The target is a thioredoxin from Bacteroidota: MSISKDKEDANVTKPEYLTLESFKEKVWNFEENPEEWVYKGETPCVIDFYADWCKPCKMVAPIMDEMAQKYDGKVKIYKIDTDKERELATIFRIRSIPSVLFVPSEGKPSMKTGALPKESYIQIIDNELLKNK

The starting design is a 70-residue minibinder: NFNFNSVSEAEQERGVRFGEIARALAERVRRRLRARGLAAEAERLARRLFQYLRRSFRRDPERFFAEYGQ

The predicted pose of the binder on its target:
């Protein structure tokens, strides 16, 4: 099983799971900038806040898998397990899941709660994060 | 505590334009350093350039576009 896992990771772009520490490194170091959102990434990103017990989150998970492939190199797709990363859930005031955060390269992020159709995620990414023509 | 107000179309466009310019400049640094055999340095220096450009944009967007964009 371990060999197959390494091979799958090498061939397919997937959402990346964040911890408190990798969130601070890749997205926003709120210890350095507690009063201001300062995004650290070069590309826009999308963050899926979920939990294993959440049935609507299971509808969103395959959509996020598709978005990671579709936007590879253009938009990073992250996931945060709210049961494991309680501090992050508190910081973002997660009151219901799924909640999906849309982060531009510069400017304020936007949160959408509840499971949305795939086409809705594509429209948000294309129109708000990429401004595709 | 996040207050996610609507962002105007103009603000969205400036942020996207910043990102396009800054990524292009950072990628040029990556290419030039890799071509000179400095691949280990390429990513580190490109990231530092990107953050410098971000600080410049946040400080004065009009001047940023005058200097790096059109």
């Amino acid at each position: 099983m371990s060999i197959s896992k390494d091979k799958e990771d090498a061939n397919v772009t997937k959402p990346e799971y964040l911890t408190l520490e990798s969130f601070k490194e890749k997205v926003w170091n709120f210890e350095e900038n507690p009063e201001e959102w300062v995004y650290k990434g070069e590309t826009p990103c999308v963050i899926d806040f979920y939990a294993d017990w959440c049935k609507p989150c299971k509808m969103v998970a395959p959509i996020m898998d598709e978005m990671a492939q579709k936007y590879d190199g253009k938009v990073k797709i992250y996931k945060i397990d709210t049961d494991k990363e309680r501090e992050l859930a508190t910081i973002f005031r997660i009151r219901s899941i799924p909640s999906v955060l849309f982060v531009p390269s510069e400017g304020k992020p936007s949160m959408k709660t509840g499971a949305l159709p795939k086409e809705s995620y594509i429209q948000i990414i294309d129109n708000e994060l990429l401004k595709n023509k | 505590n996040f207050n996610f107000n609507s962002v105007s179309e103009a603000e969205q466009e400036r942020g996207v334009r910043f990102g396009e310019i800054a990524r292009a400049l950072a990628e040029r640094v990556r290419r030039r350093l890799r071509a000179r055999g400095l691949a280990a340095e390429a990513e580190r220096l490109a990231r530092r350039l990107f953050q410098y450009l971000r600080r410049s944009f946040r400080r004065d967007p009009e001047r940023f576009f005058a200097e790096y964009g059109q």

The site has a hydrophobic patch formed by the target's Trp28, Trp37, Phe92, Leu101 and Met111, which meets the binder's N-terminal loop. Two binder helices lie against polar target loops bearing Glu36, Glu42 and Glu106, and the first also reaches Leu130 and Lys131. All structures and outcomes here are computed by a prediction model, and real binding may differ.

## Step 1: N1W

With N1W, computed binding goes up. The binder's Asn1 packed against the target's Arg93 and hydrogen-bonded to it, whereas Trp1 only grazes it. Elsewhere, binder Gln12 gains packing and a hydrogen bond with target Lys131. The local contacts do not explain the gain, but this variant becomes the current lead.

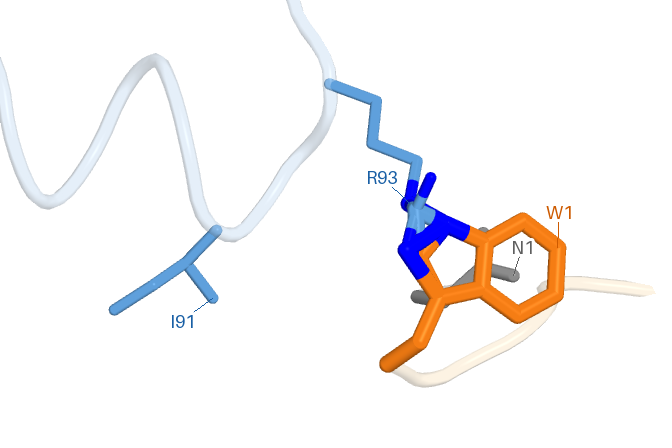
N1W near Ile91 and Arg93, with the old side chain gray, the new one orange and target residues blue. Here and below, any dashes link polar atoms that lie close in one sampled model; some don't hold up in repeat predictions, and the text doesn't count them.

## Step 2: N5K+V16E+A46W

N5K+V16E+A46W is far less likely to bind, by the model, which finds no reliable pose. Binder Val16 packed against target Leu130 and Lys131, while Asn5 had no steady contact and Ala46 only brushed target Glu42. A carboxylate beside leucine may be costly, though the other substitutions could be responsible. None is kept.

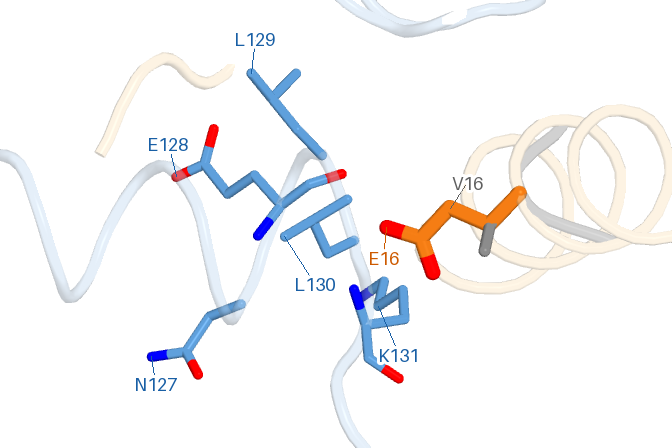
V16E laid onto the earlier pose, beside target residues Asn127 through Lys131.

## Step 3: F2M+V7L

F2M+V7L ranks higher and becomes the current lead. In the binder's loop, Phe2 touched target Trp28 and Phe92; flexible Met2 reaches Trp37 as well. Val7 hardly met target Lys108, but the longer Leu7 rests on Gly107, and binder Phe4 gains contact with target Met111. Fuller nonpolar packing plausibly helps, although neither substitution can be credited alone.

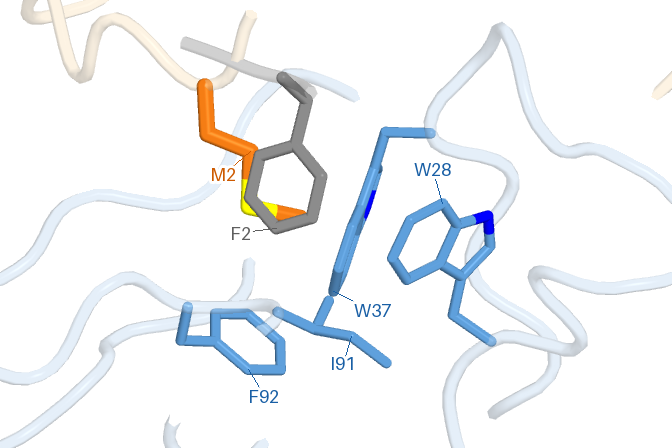
F2M among the target's Trp28, Trp37, Ile91 and Phe92.

## Step 4: N3S+F50Y

N3S+F50Y is expected to reduce affinity and is not retained. Binder position 3 skims target Lys108 as either residue, and Tyr50 in helix 2 lies against target Glu42 as Phe50 did. Among several shifts, binder Arg23 loses its packing and backbone hydrogen bond with Glu42 and touches Thr43 instead, which may explain the decline.

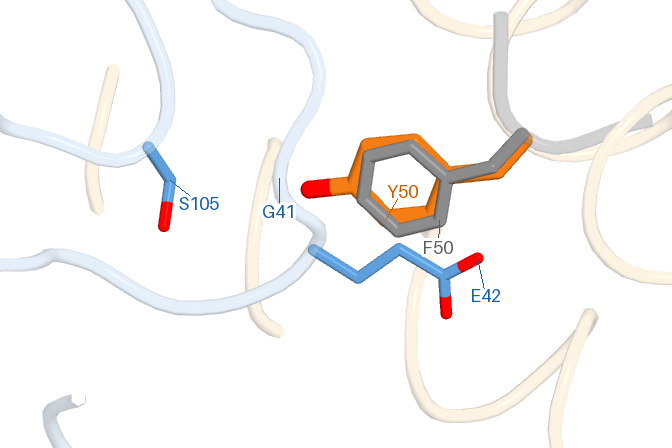
F50Y beside the target's Gly41, Glu42 and Ser105.

## Step 5: E9S+F50Y+R54Y

The calculation strongly disfavors E9S+F50Y+R54Y, leaving no dependable pose and the lead unchanged. Binder Arg54 hydrogen-bonded to the backbone of target Tyr39, Gly41 and Ser105 and formed a salt bridge with Glu106. Tyrosine cannot reproduce that charged network, making R54Y a likely cause. However, the binder's Phe50 on Glu42 and Glu9, marginally touching Lys131, change too.

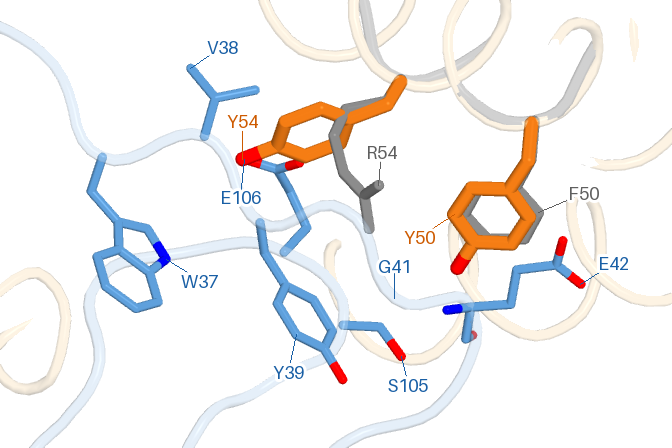
R54Y and F50Y laid onto the earlier pose, near the target's Tyr39, Gly41, Glu42, Ser105 and Glu106.

## Step 6: R30V+R58K

Computed binding falls sharply with R30V+R58K, which cannot be placed confidently and is dropped. Binder Arg30 formed a salt bridge with target Glu42, and Arg58 bridged Glu36 and Glu106. Valine removes one charge; lysine keeps the other but lacks the broad guanidinium group suited to spanning two carboxylates. Either loss could matter.

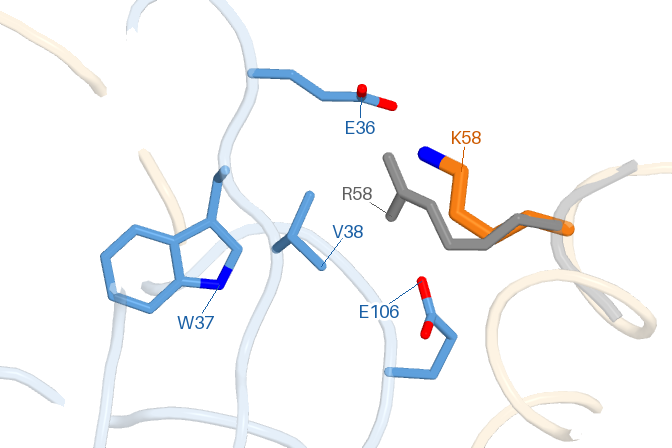
R58K laid onto the earlier pose, near the target's Glu36, Trp37, Val38 and Glu106.

## Step 7: F50Y

F50Y alone ranks lower, so the lead keeps Phe50. The ring still contacts target Glu42, but binder Arg23 stops packing there and binder Glu27 comes close to its like charge. The N-terminal contacts also shift. The added hydroxyl seems to unsettle the surroundings of Glu42, and could account for step 4 without N3S.

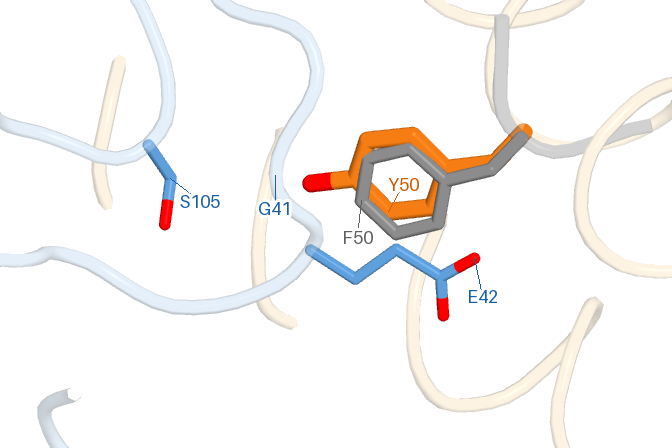
F50Y with the target's Gly41, Glu42 and Ser105.

## Step 8: Q12H+A46Y+R58H

Q12H+A46Y+R58H is expected to reduce affinity greatly; it yields no trustworthy pose and is set aside. Binder Gln12 packed on target Glu128 and Lys131, hydrogen-bonding to the latter. At position 58, shorter, mostly neutral histidine is unlikely to preserve the salt bridges to Glu36 and Glu106. Tyr46 adds bulk near Glu42, and the three effects cannot be separated.

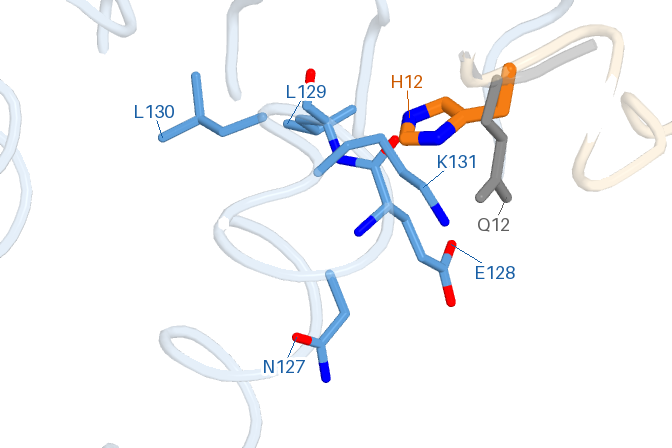
Q12H laid onto the earlier pose, beside target residues Asn127 through Lys131.

## Step 9: R30K+F50V

R30K+F50V ranks far below the current lead, which stands. No convincing pose emerges. Both binder positions met target Glu42, Arg30 through a salt bridge and Phe50 through packing. Lysine has less reach and valine much less surface, so together they may leave this glutamate poorly held.

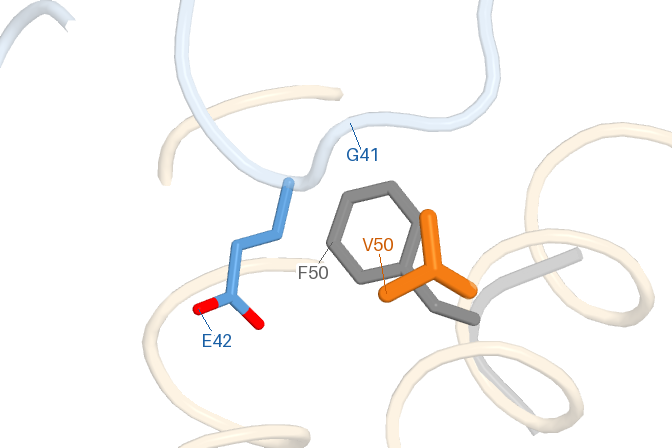
F50V next to the target's Gly41 and Glu42.

## Step 10: L7F+E13W+F57Y

By the model, L7F+E13W+F57Y is much less likely to bind, has no settled pose and is discarded. Binder Leu7 lay against target Gly107, Glu13 against Lys131, and Phe57 against Glu106. Each replacement is larger, so crowding is plausible, but its location is unresolved.

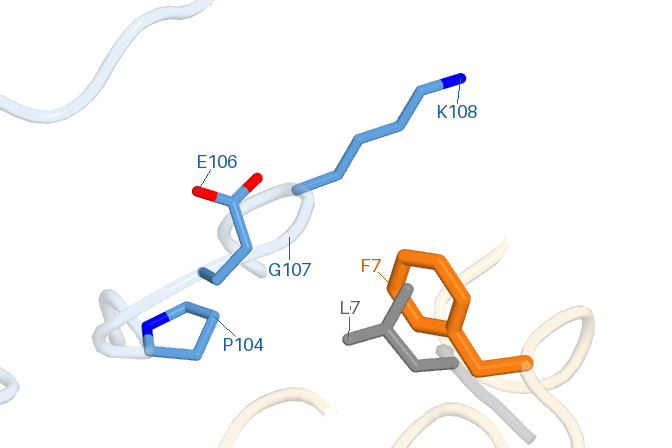
L7F laid onto the earlier pose, near the target's Pro104, Glu106, Gly107 and Lys108.

## Step 11: R23S+R30K

R23S+R30K sends computed binding steeply down, with no reliable pose, and is not kept. Binder Arg23 packed on target Glu42 and hydrogen-bonded to its backbone and to Ser105. Serine is probably too short for these contacts, while R30K alters a salt bridge to the same glutamate.

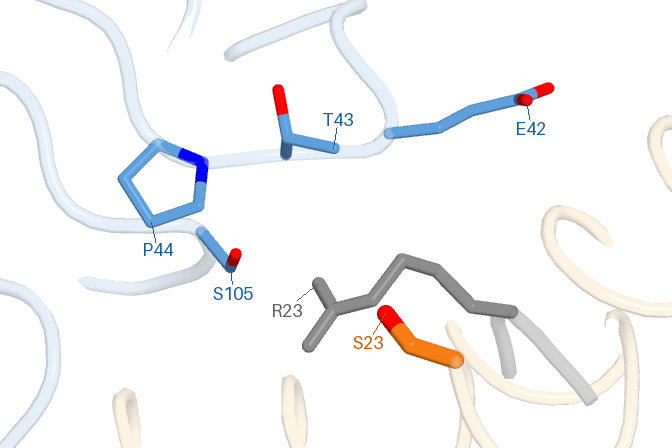
R23S near the target's Glu42, Thr43, Pro44 and Ser105.

## Step 12: R23Y

R23Y is heavily disfavored by the calculation, so the lead retains Arg23. This single substitution is enough to lose a confident pose. Since a large ring does not replace arginine here, the target's Glu42 and Ser105 appear to need a long, positively charged hydrogen-bond donor rather than bulk.

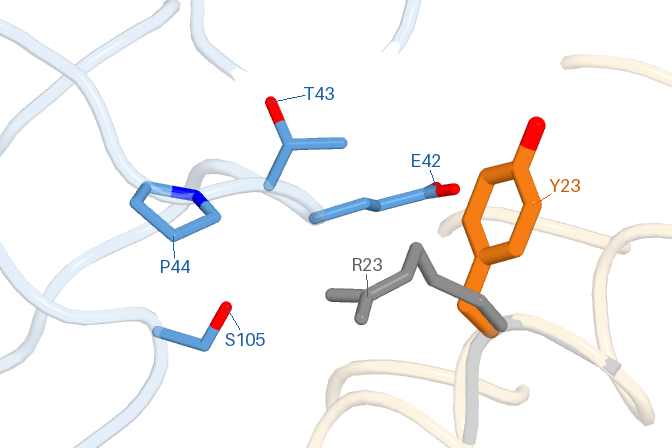
R23Y laid onto the earlier pose, near the target's Glu42, Thr43, Pro44 and Ser105.

## Step 13: M2F+G15S+A66E

M2F+G15S+A66E is expected to enhance affinity greatly and becomes the current lead. Binder Gly15 scarcely touched the target, whereas Ser15 hydrogen-bonds to the backbone of Ser105 and Glu106 and packs on Glu106. Restored Phe2 meets the same three aromatic residues as Met2, and position 66 still has no steady contact.

Binder Leu7 gains contact with target Pro104, Arg54 packs on Glu106, and Arg58 bonds to the Trp37 backbone, although Arg23 loses its bond to Ser105. A small hydroxyl group pairing with exposed backbone is the most evident explanation, but G15S is not tested alone.

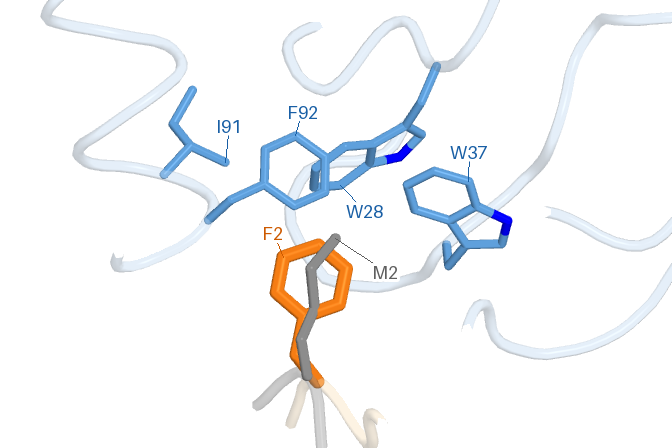
M2F among the target's Trp28, Trp37, Ile91 and Phe92.

## Step 14: S6H+F50N

S6H+F50N ranks much lower, lacks a credible pose and is not adopted. Binder Ser6 hydrogen-bonded to target Glu128, an arrangement that bulkier histidine may not fit. Asn50 exchanges the ring against target Glu42 for a small amide. The damage could arise at either site.

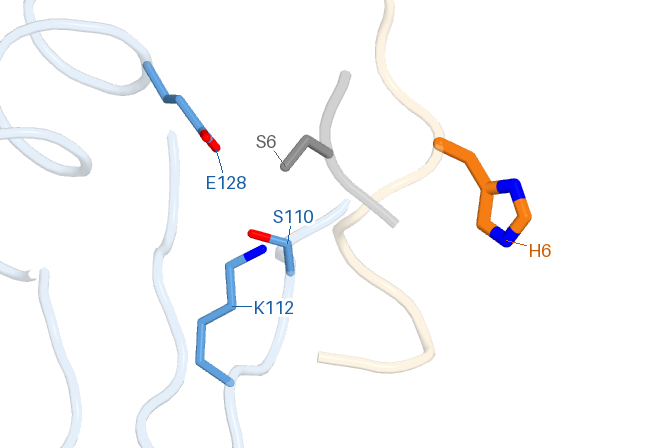
S6H laid onto the earlier pose, near the target's Ser110, Lys112 and Glu128.

## Step 15: F4I+F18Y+R30L

With F4I+F18Y+R30L, computed binding drops a long way and no firm pose remains, so the lead holds. Binder Phe4 packed among target Phe92, Leu101, Ser110 and Met111, a space isoleucine may underfill. Tyr18 adds a hydroxyl to a ring that lay on Glu106, and Leu30 cannot form the Glu42 salt bridge. Any of these may contribute.

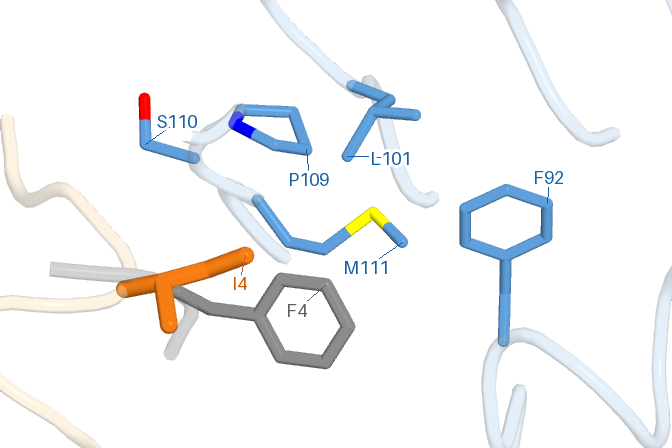
F4I among the target's Phe92, Leu101, Pro109, Ser110 and Met111.

## Step 16: Q12R+R23L+F57H

Q12R+R23L+F57H is far less likely to bind, by the model, and is not carried forward. Binder Arg12 still packs on target Glu128 and bonds to the Asn127 backbone, but gives up the contacts of Gln12 with Lys131. Leu23 loses the backbone hydrogen bond to Glu42 and hardly touches it, while His57 stays on Glu106.

The salt bridge between binder Glu9 and target Lys131 also disappears, and binder Glu27 approaches Glu42. Losing Arg23 fits the earlier results, though charge repulsion between Arg12 and Lys131 may add to the cost.

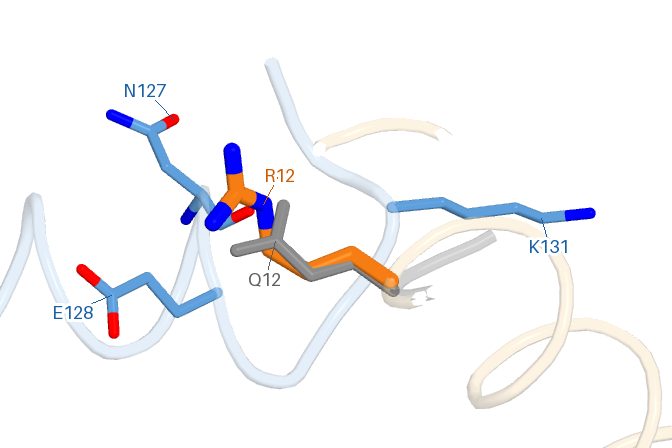
Q12R beside the target's Asn127, Glu128 and Lys131.

## What the target wants

The best design comes from step 13 and ranks far above the start, with a confidently predicted interface. It carries N1W+V7L+G15S+A66E: WFNFNSLSEAEQERSVRFGEIARALAERVRRRLRARGLAAEAERLARRLFQYLRRSFRRDPERFFEEYGQ

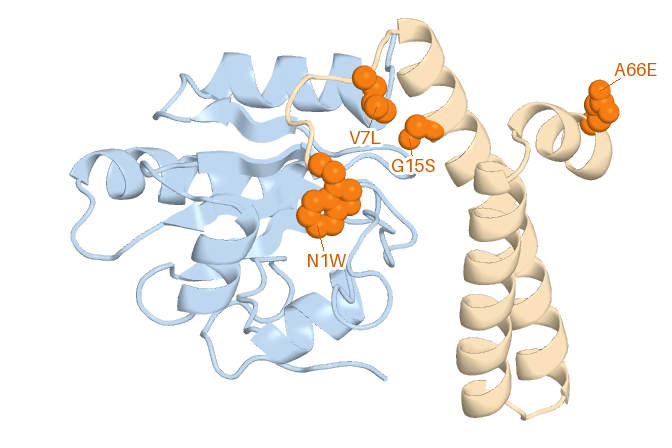
The final complex, with the target pale blue, the binder pale orange and side chains that differ from the start as orange spheres.

The predictions favor a nonpolar N-terminal loop on the binder. Trp1 rests on target Trp28, Phe2 on Trp28, Trp37 and Phe92, Phe4 in the patch around Leu101 and Met111, and Leu7 on Pro104 and Gly107. Methionine also serves at position 2.

Against the acidic loops, they favor arginine at binder positions 23, 30, 54 and 58, supplying salt bridges and backbone hydrogen bonds, with phenylalanine at 18, 50 and 57 packing against the glutamates. Small, polar Ser15 suits the target backbone at Ser105 and Glu106. Near the target's C-terminus, binder Ser6 bonds to Glu128, Glu9 and Gln12 engage Lys131, and Val16 covers Leu130.

The clearest things to avoid are tyrosine at binder positions 23 and 50, each disfavored on its own. Every variant that replaces one of the four arginines also ranks far lower, even with lysine, as do those with large rings at position 46. Those warnings rest mostly on combined substitutions, so the importance of each individual residue is less certain.